How does an antibody grip a surface where acidic side chains, which are costly to strip of water, sit right beside hydrophobic ones? That is the problem at this site on an FtsK gamma domain-containing protein from a Dehalococcoidia bacterium. All structures and binding effects here are model predictions, and experiments might disagree.

Here is the target: MERCEPTALPELVVSFEDTSDADGSISNSNNGDSLFEQAASLAHSQKTLSVSLLQRRLRIGYPRAARLMDELEDEGIVGAGEPGKPRPVL

And here is our starting Fv: VH: EVQLQQSGPELVKPGASVKMSCKASGYIFRLYYMHWVKQKPGQGLEWIGYINNYNGDTKYNEKFKGKATLTSDKSSSTAYMELSSLTSEDSAVYYCARLGAIGYWGQGTLVTVSA VL: DIVMTQSPATLSVTPGDRVSLSCRASQSISDRLHWYRQKSHESPRLLIKYASTLVSGIPSRFSGSGSGSDFTLSINSVEPEDVGVYYCQNGMELPFTFGSGTKLEIK

In silico complex, binder last:
């Protein structure tokens, strides 16, 4: 399991700004859910949610995880919070 | 397109209960909370509470604990609110809504409590 | 509970006027302030989220500003269809609370 390897690598680079990188779900929980759907499902089982937890559990990079966190707040699933700190799940 | 279709108006007597519905379409129901808001005629908006459609958890404004009961049915994508022990103070329009920064609202259900 | 105070209660204007509606929170809510308009016999509609972000589909004559506890909704040239009651909402913490509204009327 990798959080982007470092892999970091290039071949991977361009696609990360879109969820169309394929397989969207990389390998462990690909059940056809969108990344937001997976993020919301994860949030519902937590008292607080951090961007790093989204990155690890969804296997995505920081920019995409940060956008998902913002979307979760837009929908009222998580509350406001300070940058870099976990957000409360409402 | 997201739509929240609420059940029709209710005319009820004091002391009775009423249960109204909010059927959602155009999105994955279980992922989003459903909020309920009261508006008495000519007055502002008052948040009643929400239900988490994923796990059934609810949270209520203290003013409505014991008055409102929120439930939902994932299989029909429908949220419900029951109001008990109705009085004239409960006469209002009740909205279901996906609150937060997205702001989708149902059309409202008018409840009139009349002796 | 966070109390949201709106002023003025009623604002009567002529089409084309520039208007500003005020909303004050009883404690800081950062930028978690949302504005709605409710037309007669309709449900509220979100206009501005996070104090200043215009919602898609809302005309650019609407704008919002402010942070902390003082917020303003502006309409730079009022049109007849803008008639309605405008509400601000605390989106910072539960219970969510709304202001008492500003009614916008055309003279």
């Amino acid at each position: 399991m990798e959080r982007c390897e470092p892999t970091a690598l290039p071949e991977l680079v361009v696609s990360f700004e879109d969820t169309s990188d394929a397989d969207g779900s990389i390998s462990n929980s690909n059940n056809g859910d969108s990344l937001f759907e997976q993020a919301a499902s994860l949030a519902h089982s937590q008292k607080t949610l951090s961007v790093s937890l989204l990155q690890r559990r969804l296997r995505i990079g920081y920019p995409r995880a940060a956008r998902l966190m913002d979307e979760l707040e837009d929908e009222g699933i998580v509350g406001a919070g300070e940058p870099g700190k976990p957000r409360p799940v409402l | 397109e997201v739509q929240l279709q609420q059940s029709g108006p209710e005319l009820v007597k004091p002391g009775a209960s009423v249960k109204m519905s909010c059927k959602a379409s155009g999105y994955i129901f279980r992922l989003y909370y459903m909020h309920w808001v009261k508006q008495k005629p000519g007055q502002g908006l008052e948040w009643i509470g929400y239900i988490n459609n994923y796990n059934g958890d609810t949270k209520y404004n203290e003013k409505f604990k014991g008055k409102a009961t929120l439930t939902s049915d994932k299989s029909s994508s429908t949220a419900y609110m029951e109001l008990s022990s109705l009085t004239s103070e409960d006469s209002a329009v009740y909205y279901c809504a996906r609150l937060g920064a997205i702001g989708y609202w149902g059309q409202g259900t008018l409840v009139t409590v009349s002796a | 509970d966070i109390v949201m105070t709106q002023s003025p209660a009623t604002l009567s204007v002529t089409p084309g006027d520039r208007v500003s509606l005020s909303c004050r929170a009883s404690q800081s809510i950062s930028d978690r302030l949302h504005w709605y308009r409710q037309k007669s016999h309709e449900s509220p509609r979100l206009l501005i989220k996070y104090a200043s972000t215009l919602v898609s589909g809302i005309p650019s004559r609407f704008s919002g500003s402010g942070s902390g506890s003082d917020f303003t909704l502006s309409i730079n040239s009022v049109e007849p269809e803008d008639v309605g009651v405008y509400y601000c909402q605390n989106g910072m913490e539960l219970p969510f609370t709304f202001g008492s509204g500003t009614k916008l009327e055309i003279k």

H: and L: mark the antibody's heavy and light chains, target residues have no prefix, and numbering runs sequentially along each chain.

We begin with H:Tyr33Leu in CDR-H1 and L:Met92Val in CDR-L3. By the model, this mutant is far more likely to bind, and it becomes the parent. The tyrosine lay against His44 and Leu90 and hydrogen-bonded to the Leu90 backbone. Leucine keeps only the Leu90 packing, while H:Asn52 takes up that backbone bond and H:Tyr32 reaches Ile77. Either residue at L:92 merely grazes Ala80.

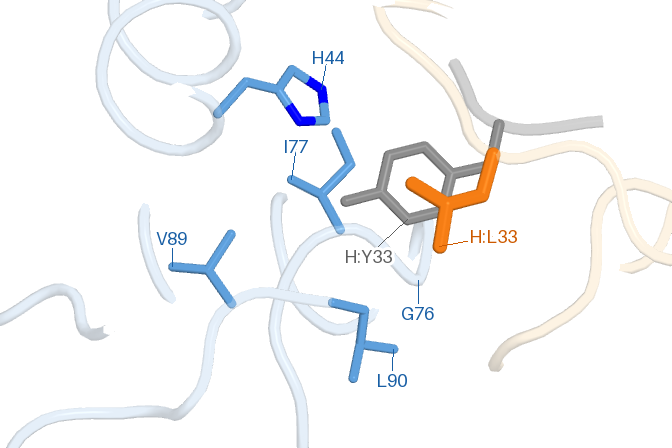
H:Tyr33Leu, with the old side chain gray, the new one orange, and target residues including His44 and Leu90 blue. Dashes in these pictures mark polar contacts in a single prediction; the text goes by what most predictions agree on, which may be fewer bonds.

Next comes H:Ile102Thr in CDR-H3, which the model makes more likely to bind, so we carry it forward. Isoleucine rested against Asp74 and Glu75. Threonine stays against Glu75 and hydrogen-bonds to it, and a hydroxyl plausibly suits that carboxylate better than bare hydrocarbon does.

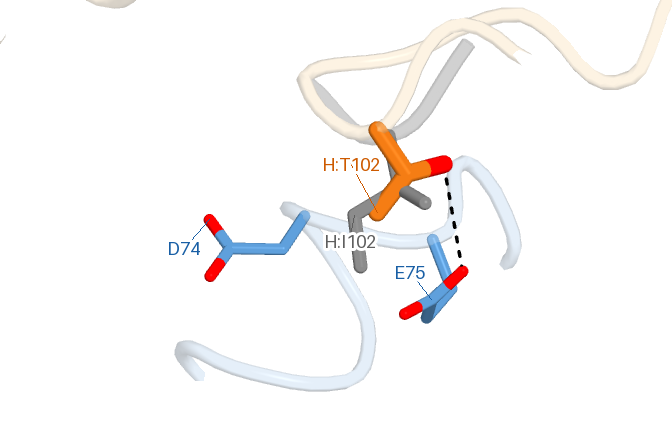
H:Ile102Thr beside Asp74 and Glu75.

With H:Leu31Met in CDR-H1, predicted binding is less likely. Methionine keeps Ala40, Ser41 and the backbone bond to His44, but loses Glu37. Branched leucine may fit this helix face better, and it stays.

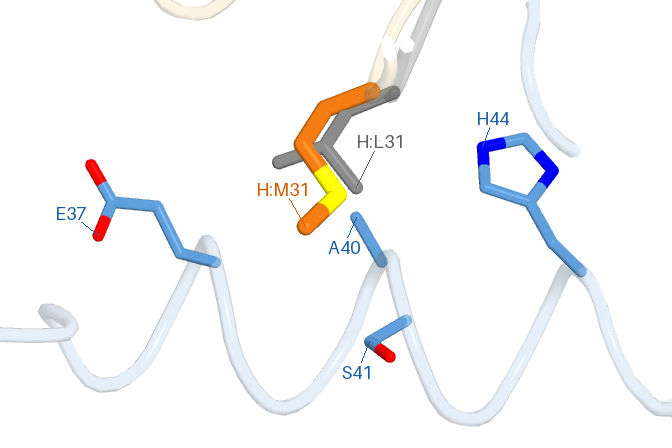
H:Leu31Met with Glu37, Ala40, Ser41 and His44.

Now take H:Asn55Pro, H:Ala101Val and L:Asp31Asn together. The model finds this mutant far less likely to bind and cannot place it reliably. In the parent, H:Ala101 lies against Asp74, bonded backbone to backbone, H:Asn55 brushes His44, and L:Asp31 has no lasting contact. Valine might crowd Asp74, or proline distort CDR-H2, but we cannot separate them.

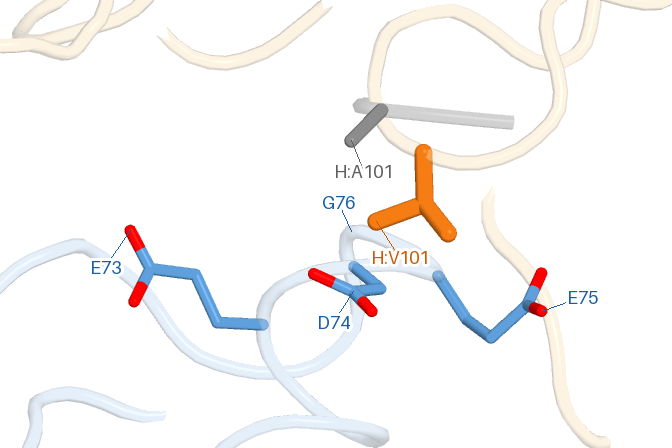
H:Ala101Val laid onto the parent's pose, near Glu73 through Gly76.

Pairing H:Leu33Tyr with H:Ala101Gly makes binding far less likely in the model. Tyrosine recovers its old contacts, and H:Asn52 loses its bond to Leu90. Glycine keeps the backbone bond to Asp74 but not the packing. A new salt bridge from H:Arg30 to Glu37 evidently does not compensate.

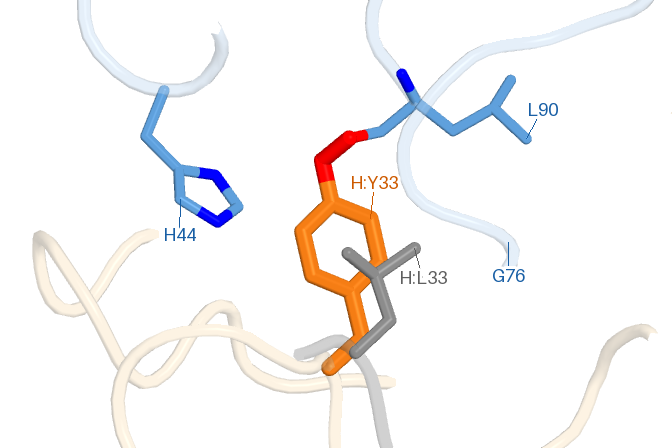
H:Leu33Tyr with His44, Gly76 and Leu90.

H:Tyr32Gly with H:Leu33Tyr is also predicted to be far less likely to bind. Removing the H:32 ring gives up Phe36, Glu75 and Ile77, and the antibody shifts. L:Leu94 now meets Leu90, but H:Tyr50 and H:Asn52 both lose their hold on it.

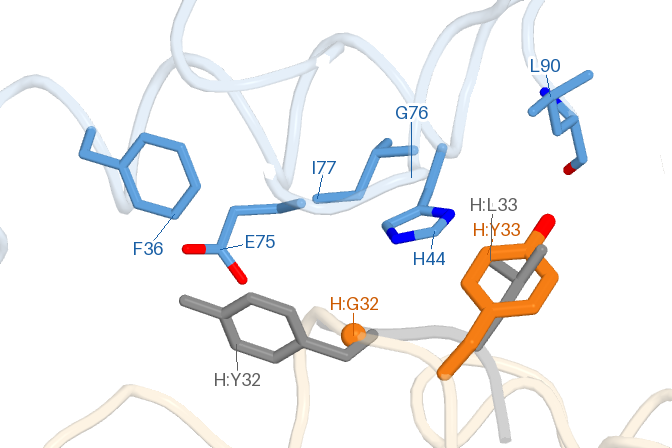
H:Tyr32Gly and H:Leu33Tyr with Phe36, His44, Glu75, Ile77 and Leu90.

What about H:Ala101Gly alone? The computed likelihood of binding is about the same, and the parent stays. The backbone bond to Asp74 survives, so the methyl's packing seems dispensable. That points to H:Leu33Tyr as the costly mutation when these two came together.

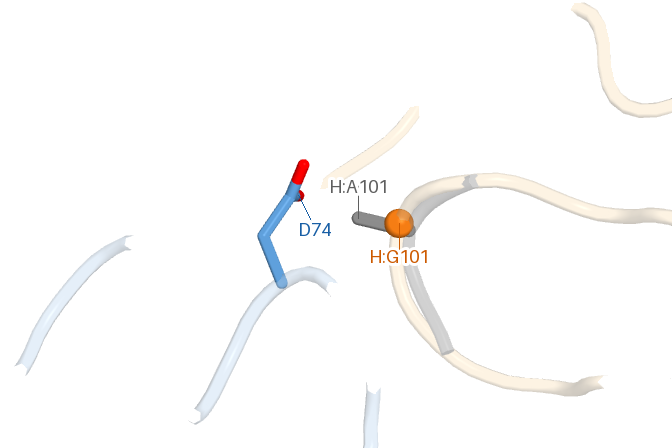
H:Ala101Gly beside Asp74.

We then combine H:Tyr32His, H:Asp57Asn and L:Val92Met. This mutant is more likely to bind, by the model, and becomes the parent. Histidine keeps Phe36 and Glu75 but drops Ile77, H:57 in CDR-H2 makes no steady contact either way, and L:92 still skims Ala80. The contacts don't explain the gain. Shedding a negative charge against an acidic target could help, but no mutant isolates that.

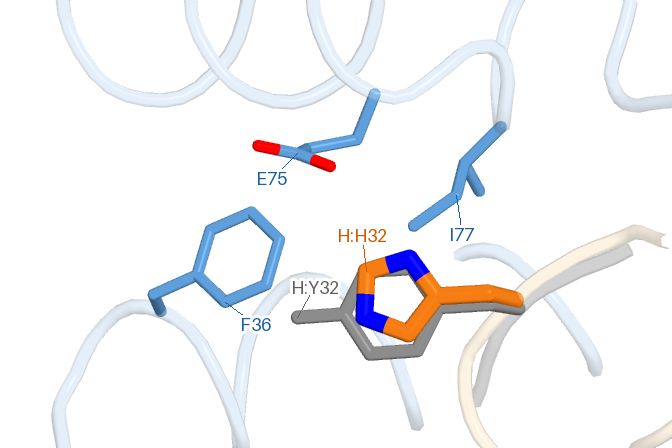
H:Tyr32His with Phe36, Glu75 and Ile77.

In CDR-H3, H:Arg98Tyr and H:Ala101Asn leave the modelled antibody far less likely to bind. Arginine's salt bridge to Glu75 disappears, and tyrosine finds no steady partner. The antibody sits differently, with asparagine on Gly76 and Leu90 where alanine had bonded to Asp74. The loop appears to have lost its anchorage on the acidic patch.

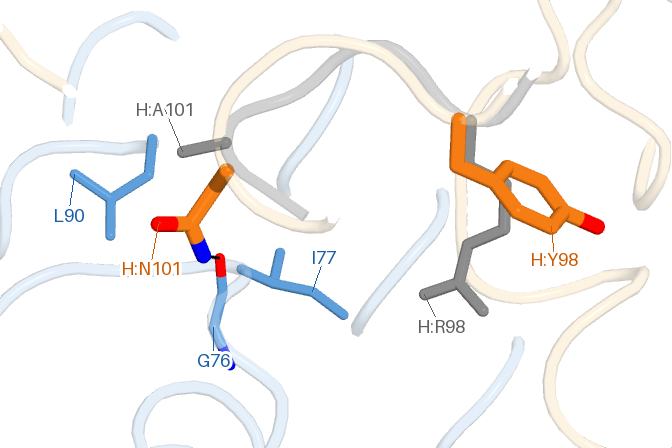
H:Arg98Tyr and H:Ala101Asn near Gly76, Ile77 and Leu90, with the parent laid onto the new pose.

For H:Ile28Thr, H:Leu31Phe and H:Tyr50Asn, the prediction is that binding is far less likely. The smaller residues at H:28 and H:50 nearly let go of Glu37 and Leu90, respectively, and H:Asn52 loses its Leu90 bond. Phenylalanine adds Asp33, and H:Lys59 reaches Val89 and Leu90, but these new contacts apparently cannot replace the old.

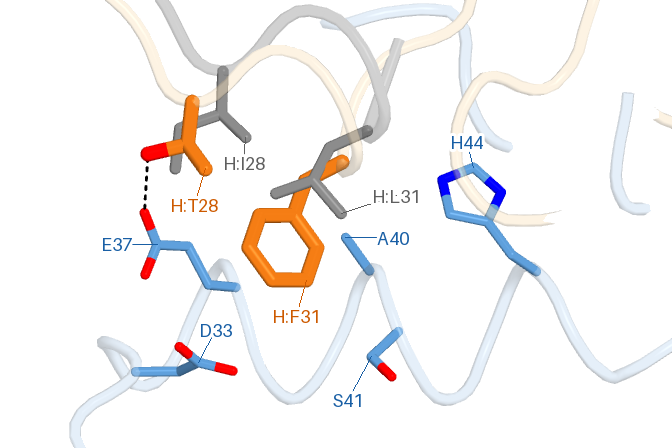
H:Ile28Thr and H:Leu31Phe with Asp33, Glu37, Ala40 and His44.

H:Asn52Tyr, a single mutation in CDR-H2, is far less likely to bind according to the model, which settles on no trustworthy pose. Asparagine's small amide bridged His44 and the Leu90 backbone with hydrogen bonds. A bulky ring probably cannot reproduce that geometry.

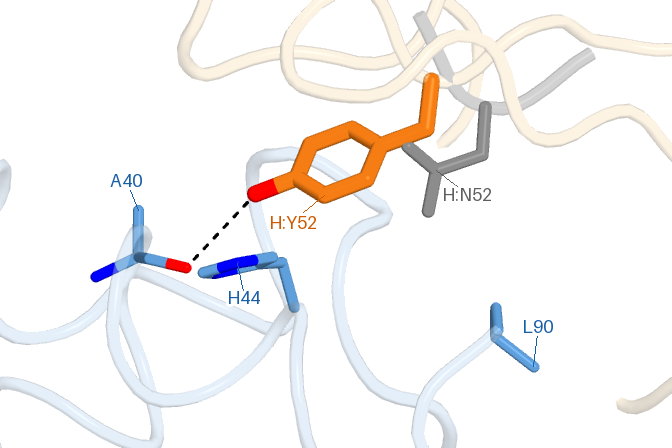
H:Asn52Tyr with Ala40, His44 and Leu90.

Try H:Leu33Gln with H:Tyr50Phe, and the computed chance of binding falls sharply. Phenylalanine still lies against Leu90. Glutamine trades leucine's packing for hydrogen bonds to the Gly76 and Leu90 backbones, while H:Asn52 loses its own bond to Leu90. As with tyrosine, a polar group at H:33 may compete with that asparagine.

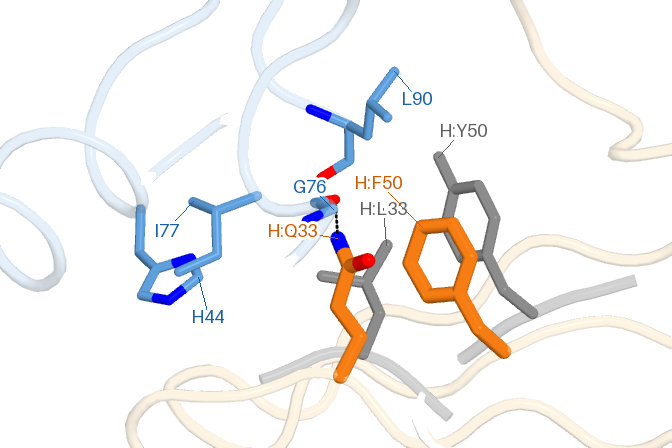
H:Leu33Gln and H:Tyr50Phe with His44, Gly76, Ile77 and Leu90.

The mutant carrying H:Leu31Ile and L:Tyr50Phe is less likely to bind, by the model. Isoleucine keeps leucine's contacts and adds Phe36. In CDR-L2, phenylalanine rests on Glu73 but lacks the hydroxyl that bonded to Asp74. That lost bond is the natural suspect, though it is not tested alone.

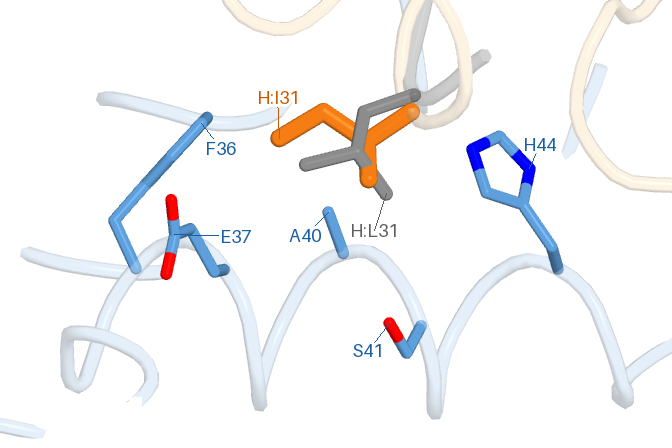
H:Leu31Ile with Phe36, Glu37, Ala40 and His44.

H:Ala101Thr plus L:Arg32Phe comes out of the model far less likely to bind, with no dependable pose. The CDR-L1 arginine, though close to the like charge of Arg87, paired with Glu73 and lay against Ala80. Phenylalanine cannot form that salt bridge, and branched threonine may disturb the backbone bond to Asp74.

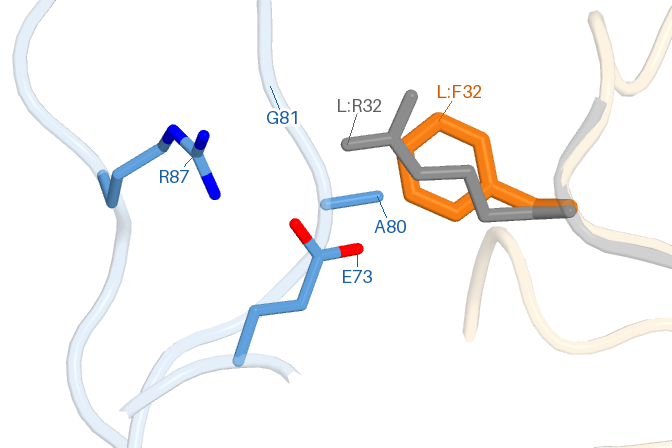
L:Arg32Phe laid onto the parent's pose, near Glu73, Ala80, Gly81 and Arg87.

Back in CDR-H2, H:Tyr54Leu lowers the predicted likelihood of binding. The ring covered Ser41 and His44, whereas leucine reaches only His44. H:Asn52 also loses its Leu90 bond, suggesting that the ring helps hold this loop in position.

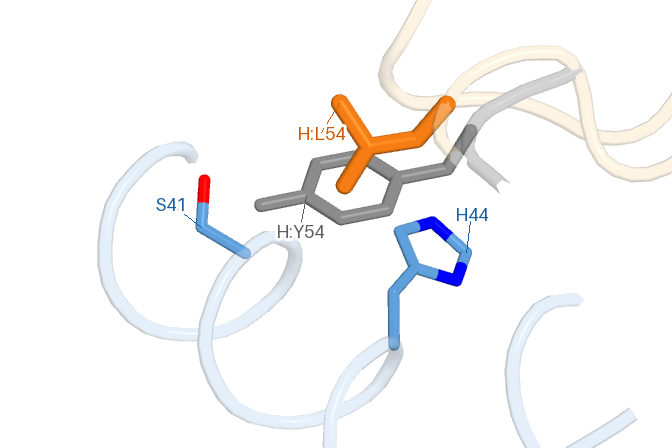
H:Tyr54Leu beside Ser41 and His44.

With H:Leu31Gln, H:Leu33Val and H:Asn52Trp, the model judges binding far less likely and offers no reliable placement. The parent's leucines covered Glu37, Ala40 and Leu90, and its asparagine linked His44 to Leu90. Given what tyrosine alone does at H:52, tryptophan could be enough to explain this.

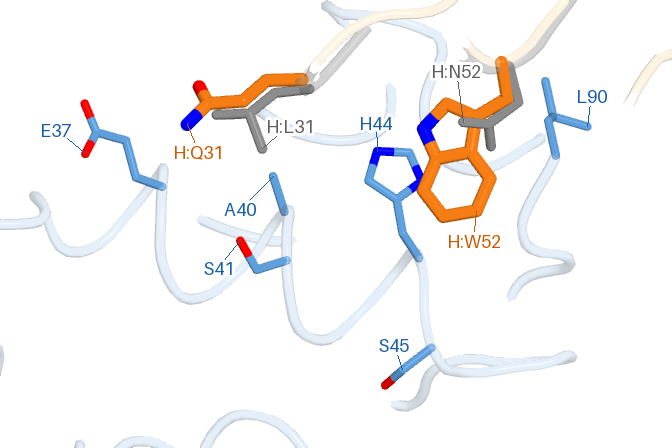
H:Leu31Gln and H:Asn52Trp laid onto the parent's pose, near Glu37, Ala40, His44 and Leu90.

H:His32Tyr with L:Met92Tyr leaves the modelled chance of binding essentially unchanged, so we keep the parent. Either ring at H:32 lies against Phe36 and Glu75, and firmer contact between L:92 and Ala80 brings no evident gain. This makes it doubtful that histidine drove the earlier improvement.

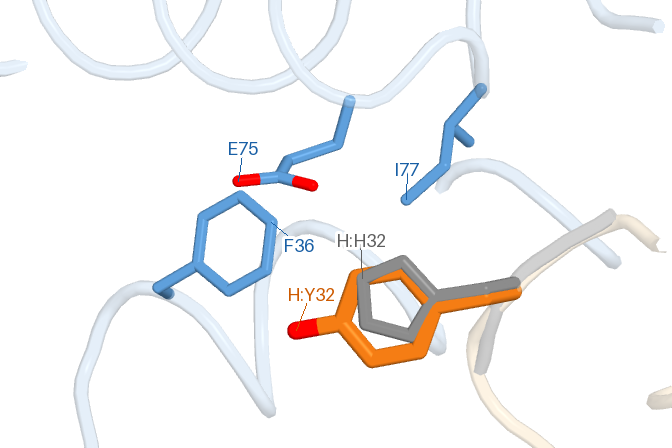
H:His32Tyr with Phe36, Glu75 and Ile77.

Now consider H:Asn57Val and H:Ala101Ser. By the model, the mutant is far less likely to bind. H:57 still has no steady partner, serine keeps the backbone bond and lies against Asp74, and H:Thr102 loses its packing on Glu75. These modest changes don't readily explain so large a drop.

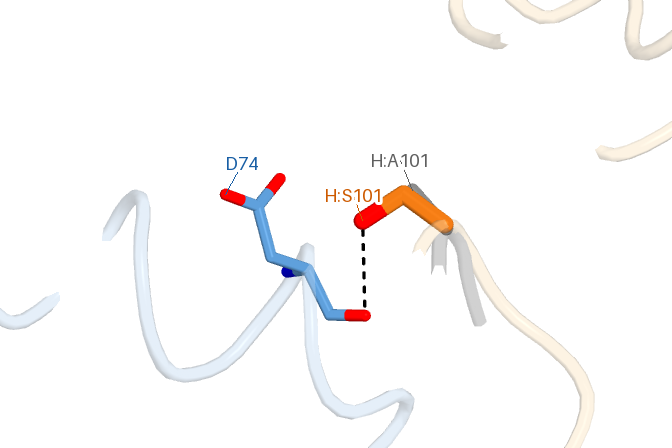
H:Ala101Ser beside Asp74.

Our best design therefore carries H:Tyr32His, H:Tyr33Leu, H:Asp57Asn and H:Ile102Thr, with the light chain back where it began. The model is confident of its interface and finds it far more likely to bind than the starting Fv.

Its sequence is: VH: EVQLQQSGPELVKPGASVKMSCKASGYIFRLHLMHWVKQKPGQGLEWIGYINNYNGNTKYNEKFKGKATLTSDKSSSTAYMELSSLTSEDSAVYYCARLGATGYWGQGTLVTVSA VL: DIVMTQSPATLSVTPGDRVSLSCRASQSISDRLHWYRQKSHESPRLLIKYASTLVSGIPSRFSGSGSGSDFTLSINSVEPEDVGVYYCQNGMELPFTFGSGTKLEIK

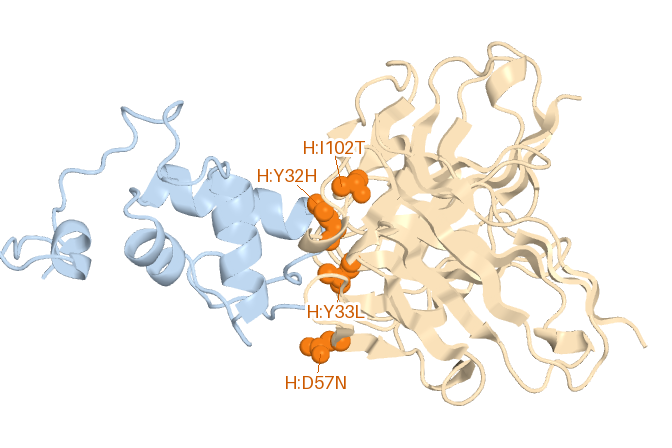
The final complex, with the target pale blue, the antibody pale orange, and side chains that differ from the start as orange spheres.

So what does this target want? Along Glu73, Asp74 and Glu75, the predictions favor charged and polar partners: arginines at L:32 and H:98, hydroxyls at L:50 and H:102, and alanine or glycine at H:101, bonding through the backbone. Along the helix from Phe36 to His44, they favor branched hydrophobic side chains, H:Ile28 and H:Leu31, with rings at H:32 and H:54. Around Leu90, they favor leucine at H:33, tyrosine at H:50, and especially H:Asn52, bridging to His44.

They argue against bulk at H:52 and against tyrosine or glutamine at H:33. With less certainty, since those mutations came in combinations, they also discourage enlarging H:101 or giving up either arginine. An added contact seldom helps the prediction if it costs one of these anchors.